# Fitting a helical minibinder to a Nocardia DUF6294 protein

The chemical problem at this site is to cover exposed hydrophobic side chains while accommodating the polar groups among them. The target, a DUF6294 domain-containing protein from Nocardia, presents Ile88 and Tyr94 on strands alongside His84, Gln86, Asn97, Asn151, Gln153 and His155. Its loops add Ile99, Ile108 and Phe131, close to the acidic Asp106 and Asp107.

Target sequence: MAVSLLRILSRSAAAAALLASAVAGAGAVAHADVPDKVFTWNHDIHSGDCTMFAGATWHVRYDGVAWFDGVVTSGDDNDAWLMHAQLIGANGKYLGNLIAQQPGVDDIGRFVKNLPDSSRREPWHADATYFLGDRGASGVSVVFEQLEGINLQSHC

The starting design is a 68-residue minibinder that meets this surface with two helices.

Starting sequence: MMNKAEAKKELKRKERKFFKLSNKYYRRALKGEFKSNEEKEKFAAKVAEAYEDYTKFLREYKKRFENQ

Backbone model:
């Protein structure tokens, strides 16, 4: 709610809040400057007659936001791609799951793309979150800091 | 030494254990149902152990039955 407090201030205070934000810290600016970590599969992924085409990508932001972009097909009408994704550190260390933004389902880590028409290549965008864990040495989450890979479990 | 059918059953059991524990962990965490950070961390360690057990078995399964 610190952002809401800055918005309550007058136009002069909004300018002062921006200056105070810059003065308040290299740490805050460093977090804003942290580049996303991007993981791309440069080959087709097959599951039976289904294909996830090369170029499928997970984007991971330092603050617990992530998203997937890819293109998929099925071999048969009325099929579905299912995906789970795990965040992996050095030496295969399990850091946690990417979480689909659909609370109330039994498997909150499952991403689903329905494919009603097997003649079409379907774009698949999926939004996700992940748990940050503790603050790491660099000032961002230890999960993001240690993140080196994503294990993609997908099938159709 | 397990045959392929027995190994596939065991692989499925390990996969289900991981997903069951991880789903329970994330549901409890999102609902704020852990009594302490210590309890939450202990549960997270159980999820990590289940993942590592599952993925280790999966690698051995693929090596033995899929890439000879």
């Amino acid at each position: 709610m610190a952002v809401s407090l800055l918005r309550i201030l007058s136009r002069s205070a909004a300018a002062a809040a921006l200056l105070a934000s810059a003065v308040a810290g290299a740490g805050a600016v460093a977090h804003a400057d942290v580049p996303d970590k991007v993981f791309t599969w440069n080959h087709d992924i097959h599951s039976g007659d289904c294909t996830m085409f090369a170029g499928a990508t997970w984007h991971v932001r330092y603050d617990g936001v992530a998203w997937f972009d890819g293109v998929v097909t099925s071999g048969d009408d009325n099929d579905a791609w299912l995906m789970h994704a795990q965040l992996i550190g050095a030496n295969g260390k399990y850091l946690g799951n990417l979480i689909a933004q659909q609370p109330g389902v039994d498997d909150i880590g499952r991403f689903v793309k329905n494919l009603p028409d097997s003649s079409r290549r379907e774009p698949w965008h999926a939004d996700a979150t992940y748990f940050l864990g503790d603050r790491g040495a660099s000032g961002v989450s230890v999960v993001f800091e240690q993140l080196e890979g994503i294990n993609l479990q997908s099938h159709c | 030494m397990m045959n392929k059918a027995e190994a596939k059953k065991e692989l499925k059991r390990k996969e289900r254990k991981f997903f069951k524990l991880s789903n329970k962990y994330y549901r409890r965490a999102l609902k704020g149902e852990f009594k302490s950070n210590e309890e939450k961390e202990k549960f997270a360690a159980k999820v990590a152990e289940a993942y590592e057990d599952y993925t280790k078995f999966l690698r051995e399964y693929k090596k033995r039955f899929e890439n000879q």

All structures and binding outcomes here are computed, not measured. Each candidate is built on the best design so far, called the baseline, and compared with it.

## The Phe131 patch and the strand face

The first candidate, Ala29→Leu, is predicted to bind far more weakly. Ala29, on the binder's first helix, rests against the target's Phe131, and with leucine there the model finds no reliable placement for the binder. A methyl group probably suits this close approach, whereas a branched side chain may hold the helix away.

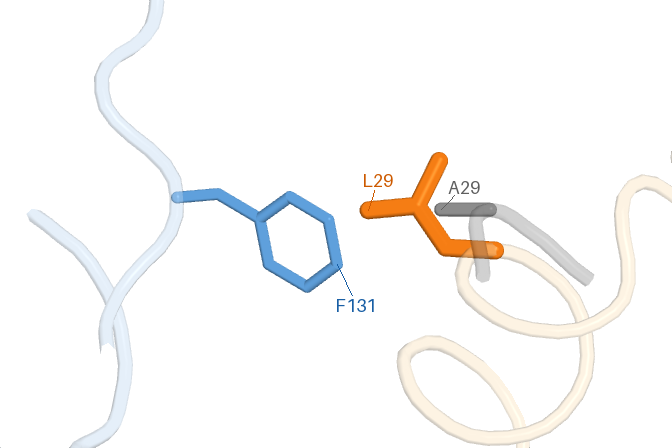
Ala29→Leu beside target Phe131, with the old side chain gray, the new one orange and target residues blue. Throughout, dashed lines are the polar contacts of just the one model drawn; a bond that most other predictions lack is treated as absent in the text.

With Ala48→Arg + Tyr51→Asp, both on the second helix, predicted affinity falls steeply. Ala48 only grazes the target's Tyr94, but Tyr51 lies across Gln86, Ile88 and Tyr94 and hydrogen-bonds to Asn151. The candidate has no dependable bound structure. Replacing a ring with a small carboxylate on this partly hydrophobic surface is a plausible cause, although the arginine may contribute.

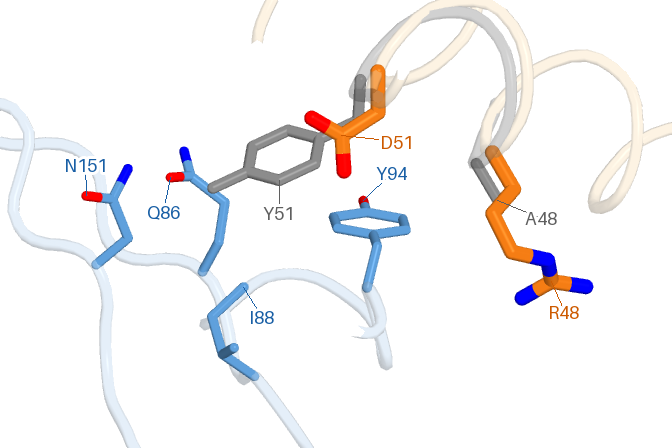
Ala48→Arg + Tyr51→Asp laid onto the baseline pose, with target Gln86, Ile88, Tyr94 and Asn151.

Asn23→Arg + Tyr26→Arg ranks much lower. In the baseline, binder Asn23 touches the target's Asp107, while binder Tyr26 nestles among Asn97, Ile99, Ile108 and Phe131 and hydrogen-bonds to the Asn97 backbone. Arginine might seem a good partner for the acidic loop, but position 26 has largely hydrophobic surroundings. The docking becomes uncertain, and the two changes cannot be separated.

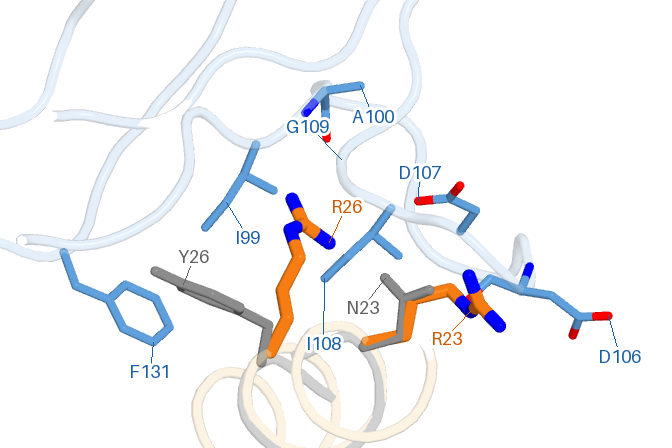
Asn23→Arg + Tyr26→Arg laid onto the baseline pose, near target Ile99, Asp106, Asp107, Ile108 and Phe131.

For Leu30→Trp + Tyr51→Met, predicted binding is greatly reduced. The leucine leans on target Phe131 and the tyrosine covers the strands, and no credible complex emerges once they are replaced. Both new residues are hydrophobic, so shape may be the issue: tryptophan could crowd Phe131, and methionine offers neither a flat ring nor a hydroxyl.

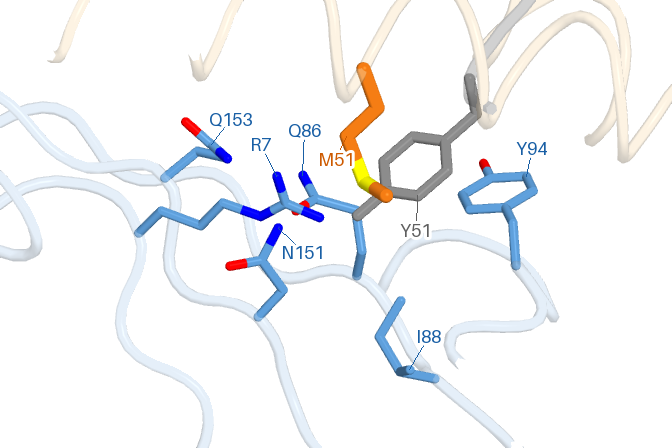
Tyr51→Met with target Gln86, Ile88, Tyr94, Asn151 and Gln153.

Predicted affinity is lower for Tyr26→Thr + Tyr51→Trp. Threonine still touches target Ile99 and Ile108 but loses Asn97 and Phe131. Tryptophan lies against Gln86, Asn151 and Gln153, giving up Ile88, Tyr94 and the hydrogen bond to Asn151.

The binder also resettles. Its Tyr25 moves from Phe131 to Tyr94 and Gly96, and its Leu30 reaches Ile99, while its Phe18 leaves Tyr94 and its Tyr54 stops hydrogen-bonding to Gln153. The new contacts apparently do not repay the losses, and the starting design remains the baseline.

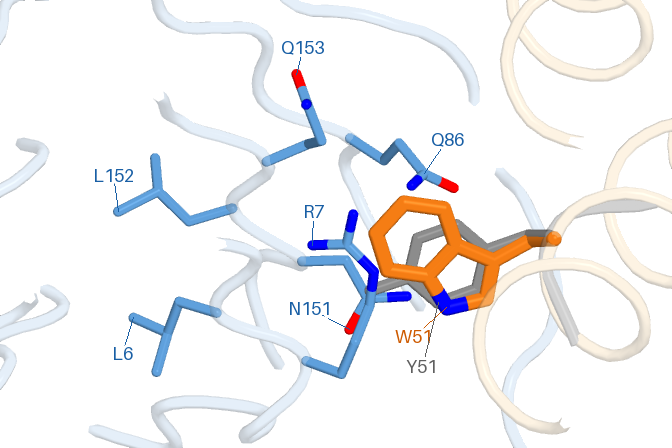
Tyr51→Trp with the old binder laid onto the new pose, near target Gln86, Asn151 and Gln153.

## Around Gln153 and the Asn97 pocket

Phe19→Asn is predicted to bind more tightly. On the first helix, the phenylalanine sits against the target's His84 and Gln153, whereas asparagine hydrogen-bonds to Gln153. An amide probably matches this polar part of the site better than a hydrocarbon ring does. Binder Tyr54 loses its own hydrogen bond to Gln153, yet the net effect is favorable, and Asn19 enters the baseline.

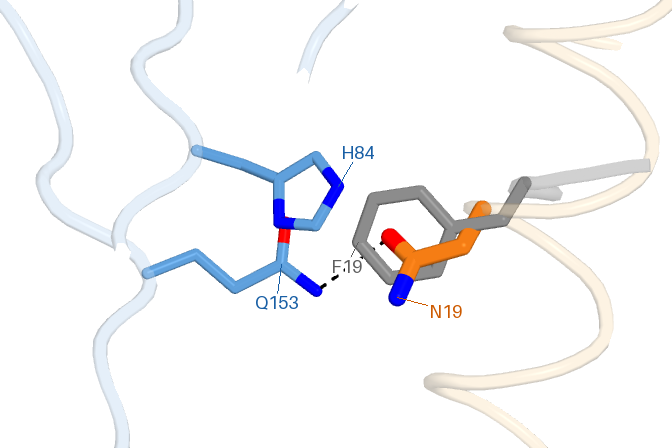
Phe19→Asn beside target His84 and Gln153.

Predicted affinity drops sharply with Tyr26→His + Leu58→Glu, and the binder cannot be placed with confidence. Leu58, on the second helix, has no lasting contact with the target. Suspicion therefore falls on the loss of Tyr26 from its pocket between Asn97 and the hydrophobic loop residues, though this pair alone cannot settle the matter.

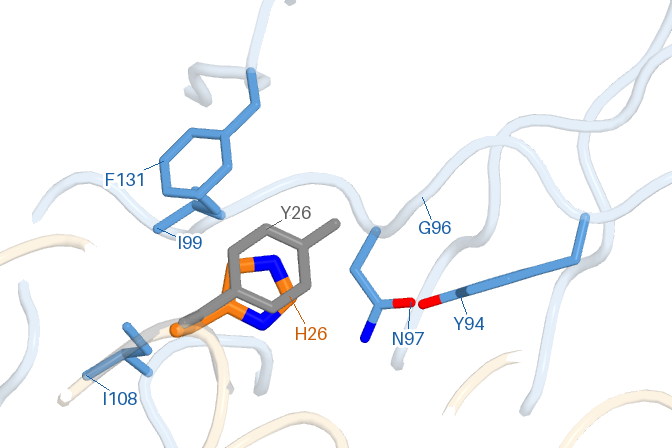
Tyr26→His laid onto the baseline pose, among target Asn97, Ile99, Ile108 and Phe131.

Tyr26→His by itself also ranks far lower, again without a trustworthy docked structure. The histidine is thus enough to produce a large loss. Being shorter and more polar than tyrosine, it probably cannot both fill the space by target Ile99, Ile108 and Phe131 and reach the Asn97 backbone.

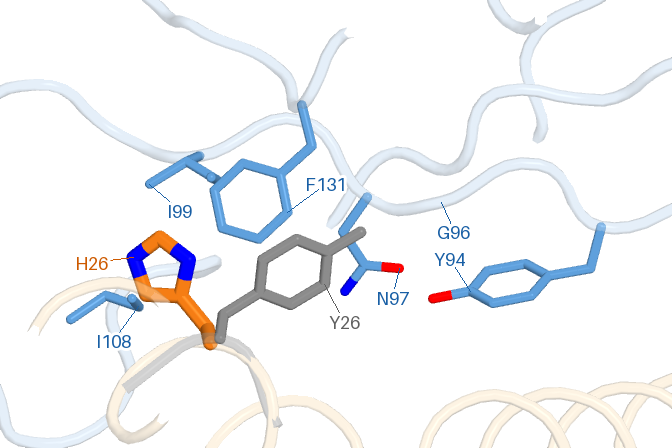
Tyr26→His overlaid on the baseline pose, with target Tyr94, Gly96, Asn97, Ile99, Ile108 and Phe131.

With Tyr54→Phe + Leu58→Glu, predicted affinity rises. Binder Tyr54 now only brushes the target's Gln153, while phenylalanine settles against it as the binder shifts position. Glu58, like the leucine, makes no persistent target contact. Removing a hydroxyl that has lost its partner may help, as may a helix-friendly polar residue away from the interface, but neither is tested alone. Both changes are carried forward with Asn19.

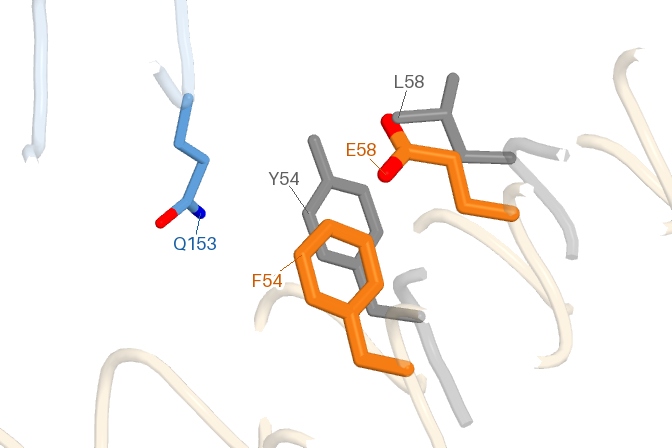
Tyr54→Phe + Leu58→Glu, shown with target Gln153.

Tyr26→His + Lys42→Arg is predicted to bind much more weakly than this new baseline. Binder Lys42 does not engage the target, so a conservative swap there has no obvious way to replace the pocket contacts of Tyr26. The binding mode is again unresolved, consistent with the effect of histidine alone.

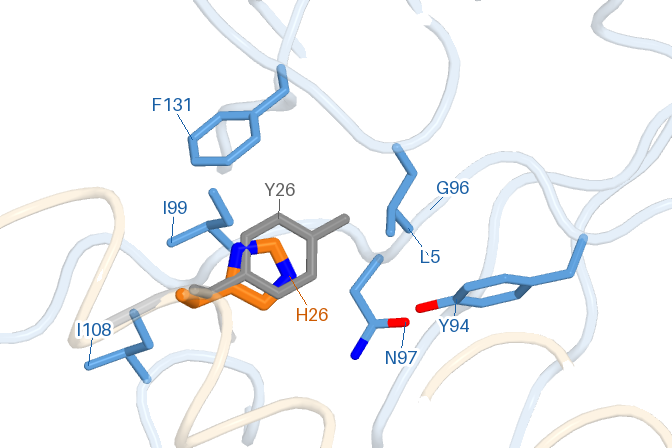
Tyr26→His laid onto the baseline pose, near target Asn97, Ile99, Ile108 and Phe131.

## The second helix away from the target

Lys40→Arg + Arg59→Lys ranks lower. Both changes preserve charge, and neither position holds a steady contact with the target before or after. The binder does move on the surface, but the contacts do not explain the decline.

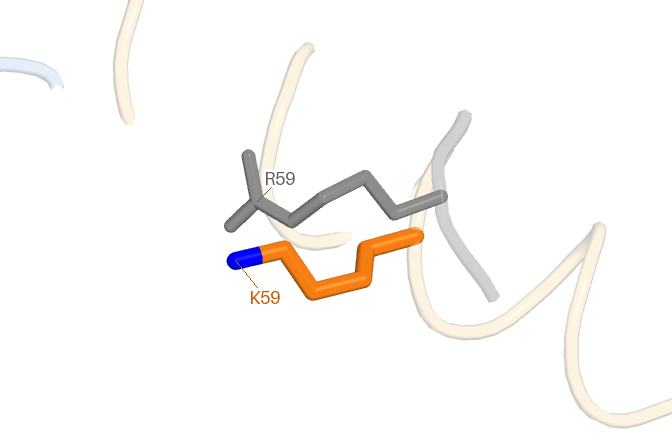
Arg59→Lys, with no target residue close enough to draw.

For Lys42→Arg + Arg59→Lys, predicted binding is essentially unchanged, and the baseline is kept. The old and new side chains all lack regular contact with the target. Because Lys59 appears in both this candidate and the previous one, the earlier decline may come from Arg40, though that remains an inference.

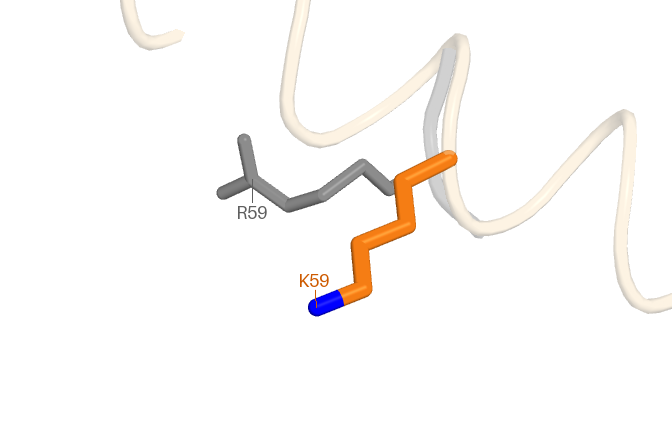
Arg59→Lys on the binder's second helix, with no target residue near enough to show.

## The first helix along the loops and strands

Predicted affinity is far lower with Tyr25→Met + Leu30→Gln. Binder Tyr25 and Leu30 both press against the target's Phe131, and the altered binder has no well-defined position. Trading a ring for a flexible chain and a hydrocarbon for an amide probably weakens the cover over Phe131, although the share of each is unknown.

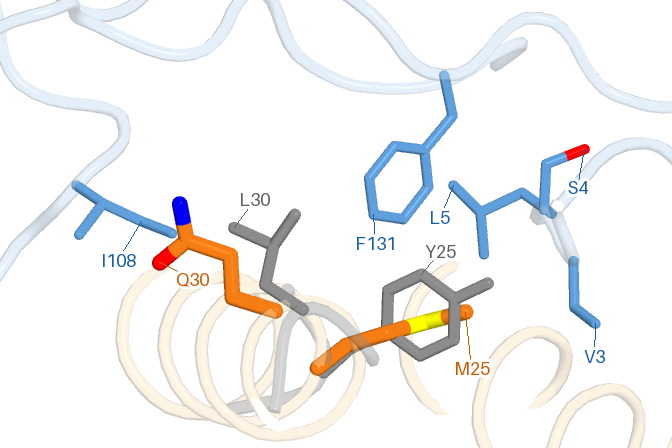
Tyr25→Met + Leu30→Gln laid onto the baseline pose, near target Ile108 and Phe131.

Arg27→Asn + Lys40→His brings a large fall in predicted affinity. Binder Arg27 hydrogen-bonds to the backbone of target Asp106 and lies along Ile108, whereas Lys40 has no stable partner on the target. The modelled complex is too uncertain to give new contacts. Asparagine may be too short to reach the loop, and it removes a positive charge near acidic residues, but His40 could also matter.

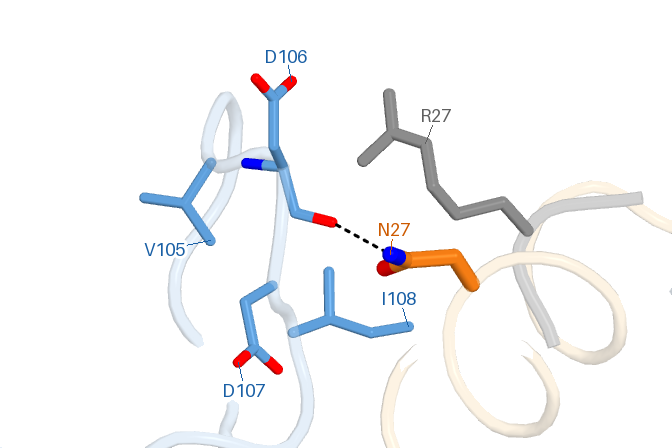
Arg27→Asn beside target Val105, Asp106, Asp107 and Ile108.

Tyr26→His alone, now on the baseline containing Phe54 and Glu58, ranks far lower. This time the model yields a readable complex, with the binder displaced. Histidine keeps contact with target Ile99 and Phe131 but loses Ile108 and Asn97, including the backbone hydrogen bond, and binder Tyr25 comes off Phe131. This supports the idea that tyrosine ties the strand to the loops and helps position its neighbors.

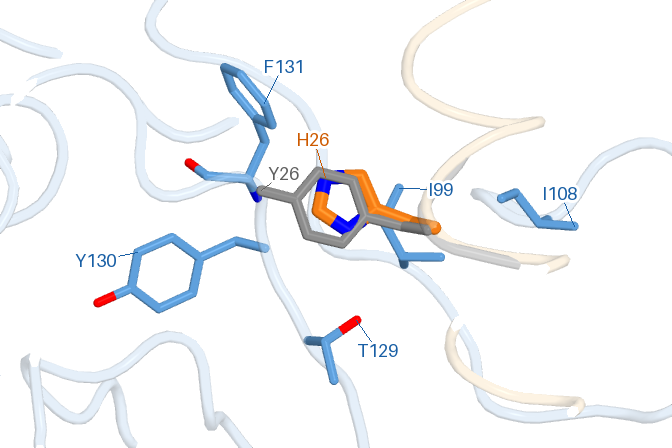
Tyr26→His with the old binder laid onto the new pose, near target Ile99, Ile108 and Phe131.

Predicted binding is reduced by Asn19→Met + Lys40→Leu. Methionine touches the target's His84 in place of asparagine's hydrogen bond to Gln153, while position 40 stays out of contact. As the binder shifts, its Ser22 gains a hydrogen bond to Asn97 and its Glu15 loses one to His155. The result fits the earlier preference for asparagine over a hydrophobic residue at position 19, though Leu40 may share responsibility.

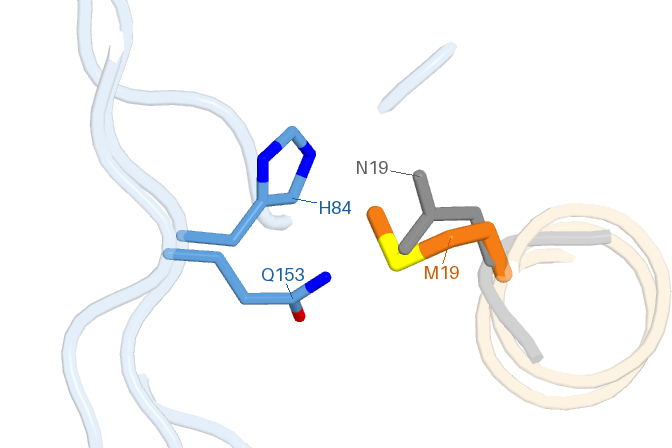
Asn19→Met beside target His84 and Gln153.

## The complete interface

The best design carries Phe19→Asn + Tyr54→Phe + Leu58→Glu. It ranks higher than the starting design, and its interface is predicted with confidence.

Final sequence: MMNKAEAKKELKRKERKFNKLSNKYYRRALKGEFKSNEEKEKFAAKVAEAYEDFTKFEREYKKRFENQ

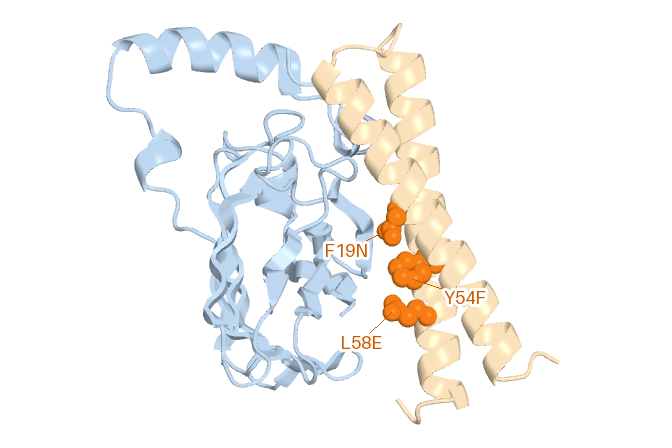
The final complex, with the target pale blue, the binder pale orange and side chains that differ from the start as orange spheres.

At the loops, the predictions favor tyrosine at binder position 26, long enough to hydrogen-bond to the Asn97 backbone while its ring meets Ile99, Ile108 and Phe131. Around the target's Phe131, they favor a small Ala29 flanked by Tyr25 and Leu30. Binder Asn23 and Arg27 supply hydrogen bonds to the backbone of the acidic loop.

On the strands, binder Phe18, Val47 and Tyr51 cover the area around target Tyr94, with Tyr51 also reaching Gln86 and Ile88. The polar end appears to suit hydrogen-bonding side chains: binder Asn19 pairs with Gln153, and Glu15 with Gln153 and His155, while Phe54 rests alongside Gln153.

The clearest things to avoid are histidine at position 26, added bulk at 29 and a return to phenylalanine at 19. Replacing Asn23, Tyr25, Arg27, Leu30 or Tyr51 also looks unfavorable in the predictions, as does changing the noncontacting Lys40, but that evidence comes only from paired changes.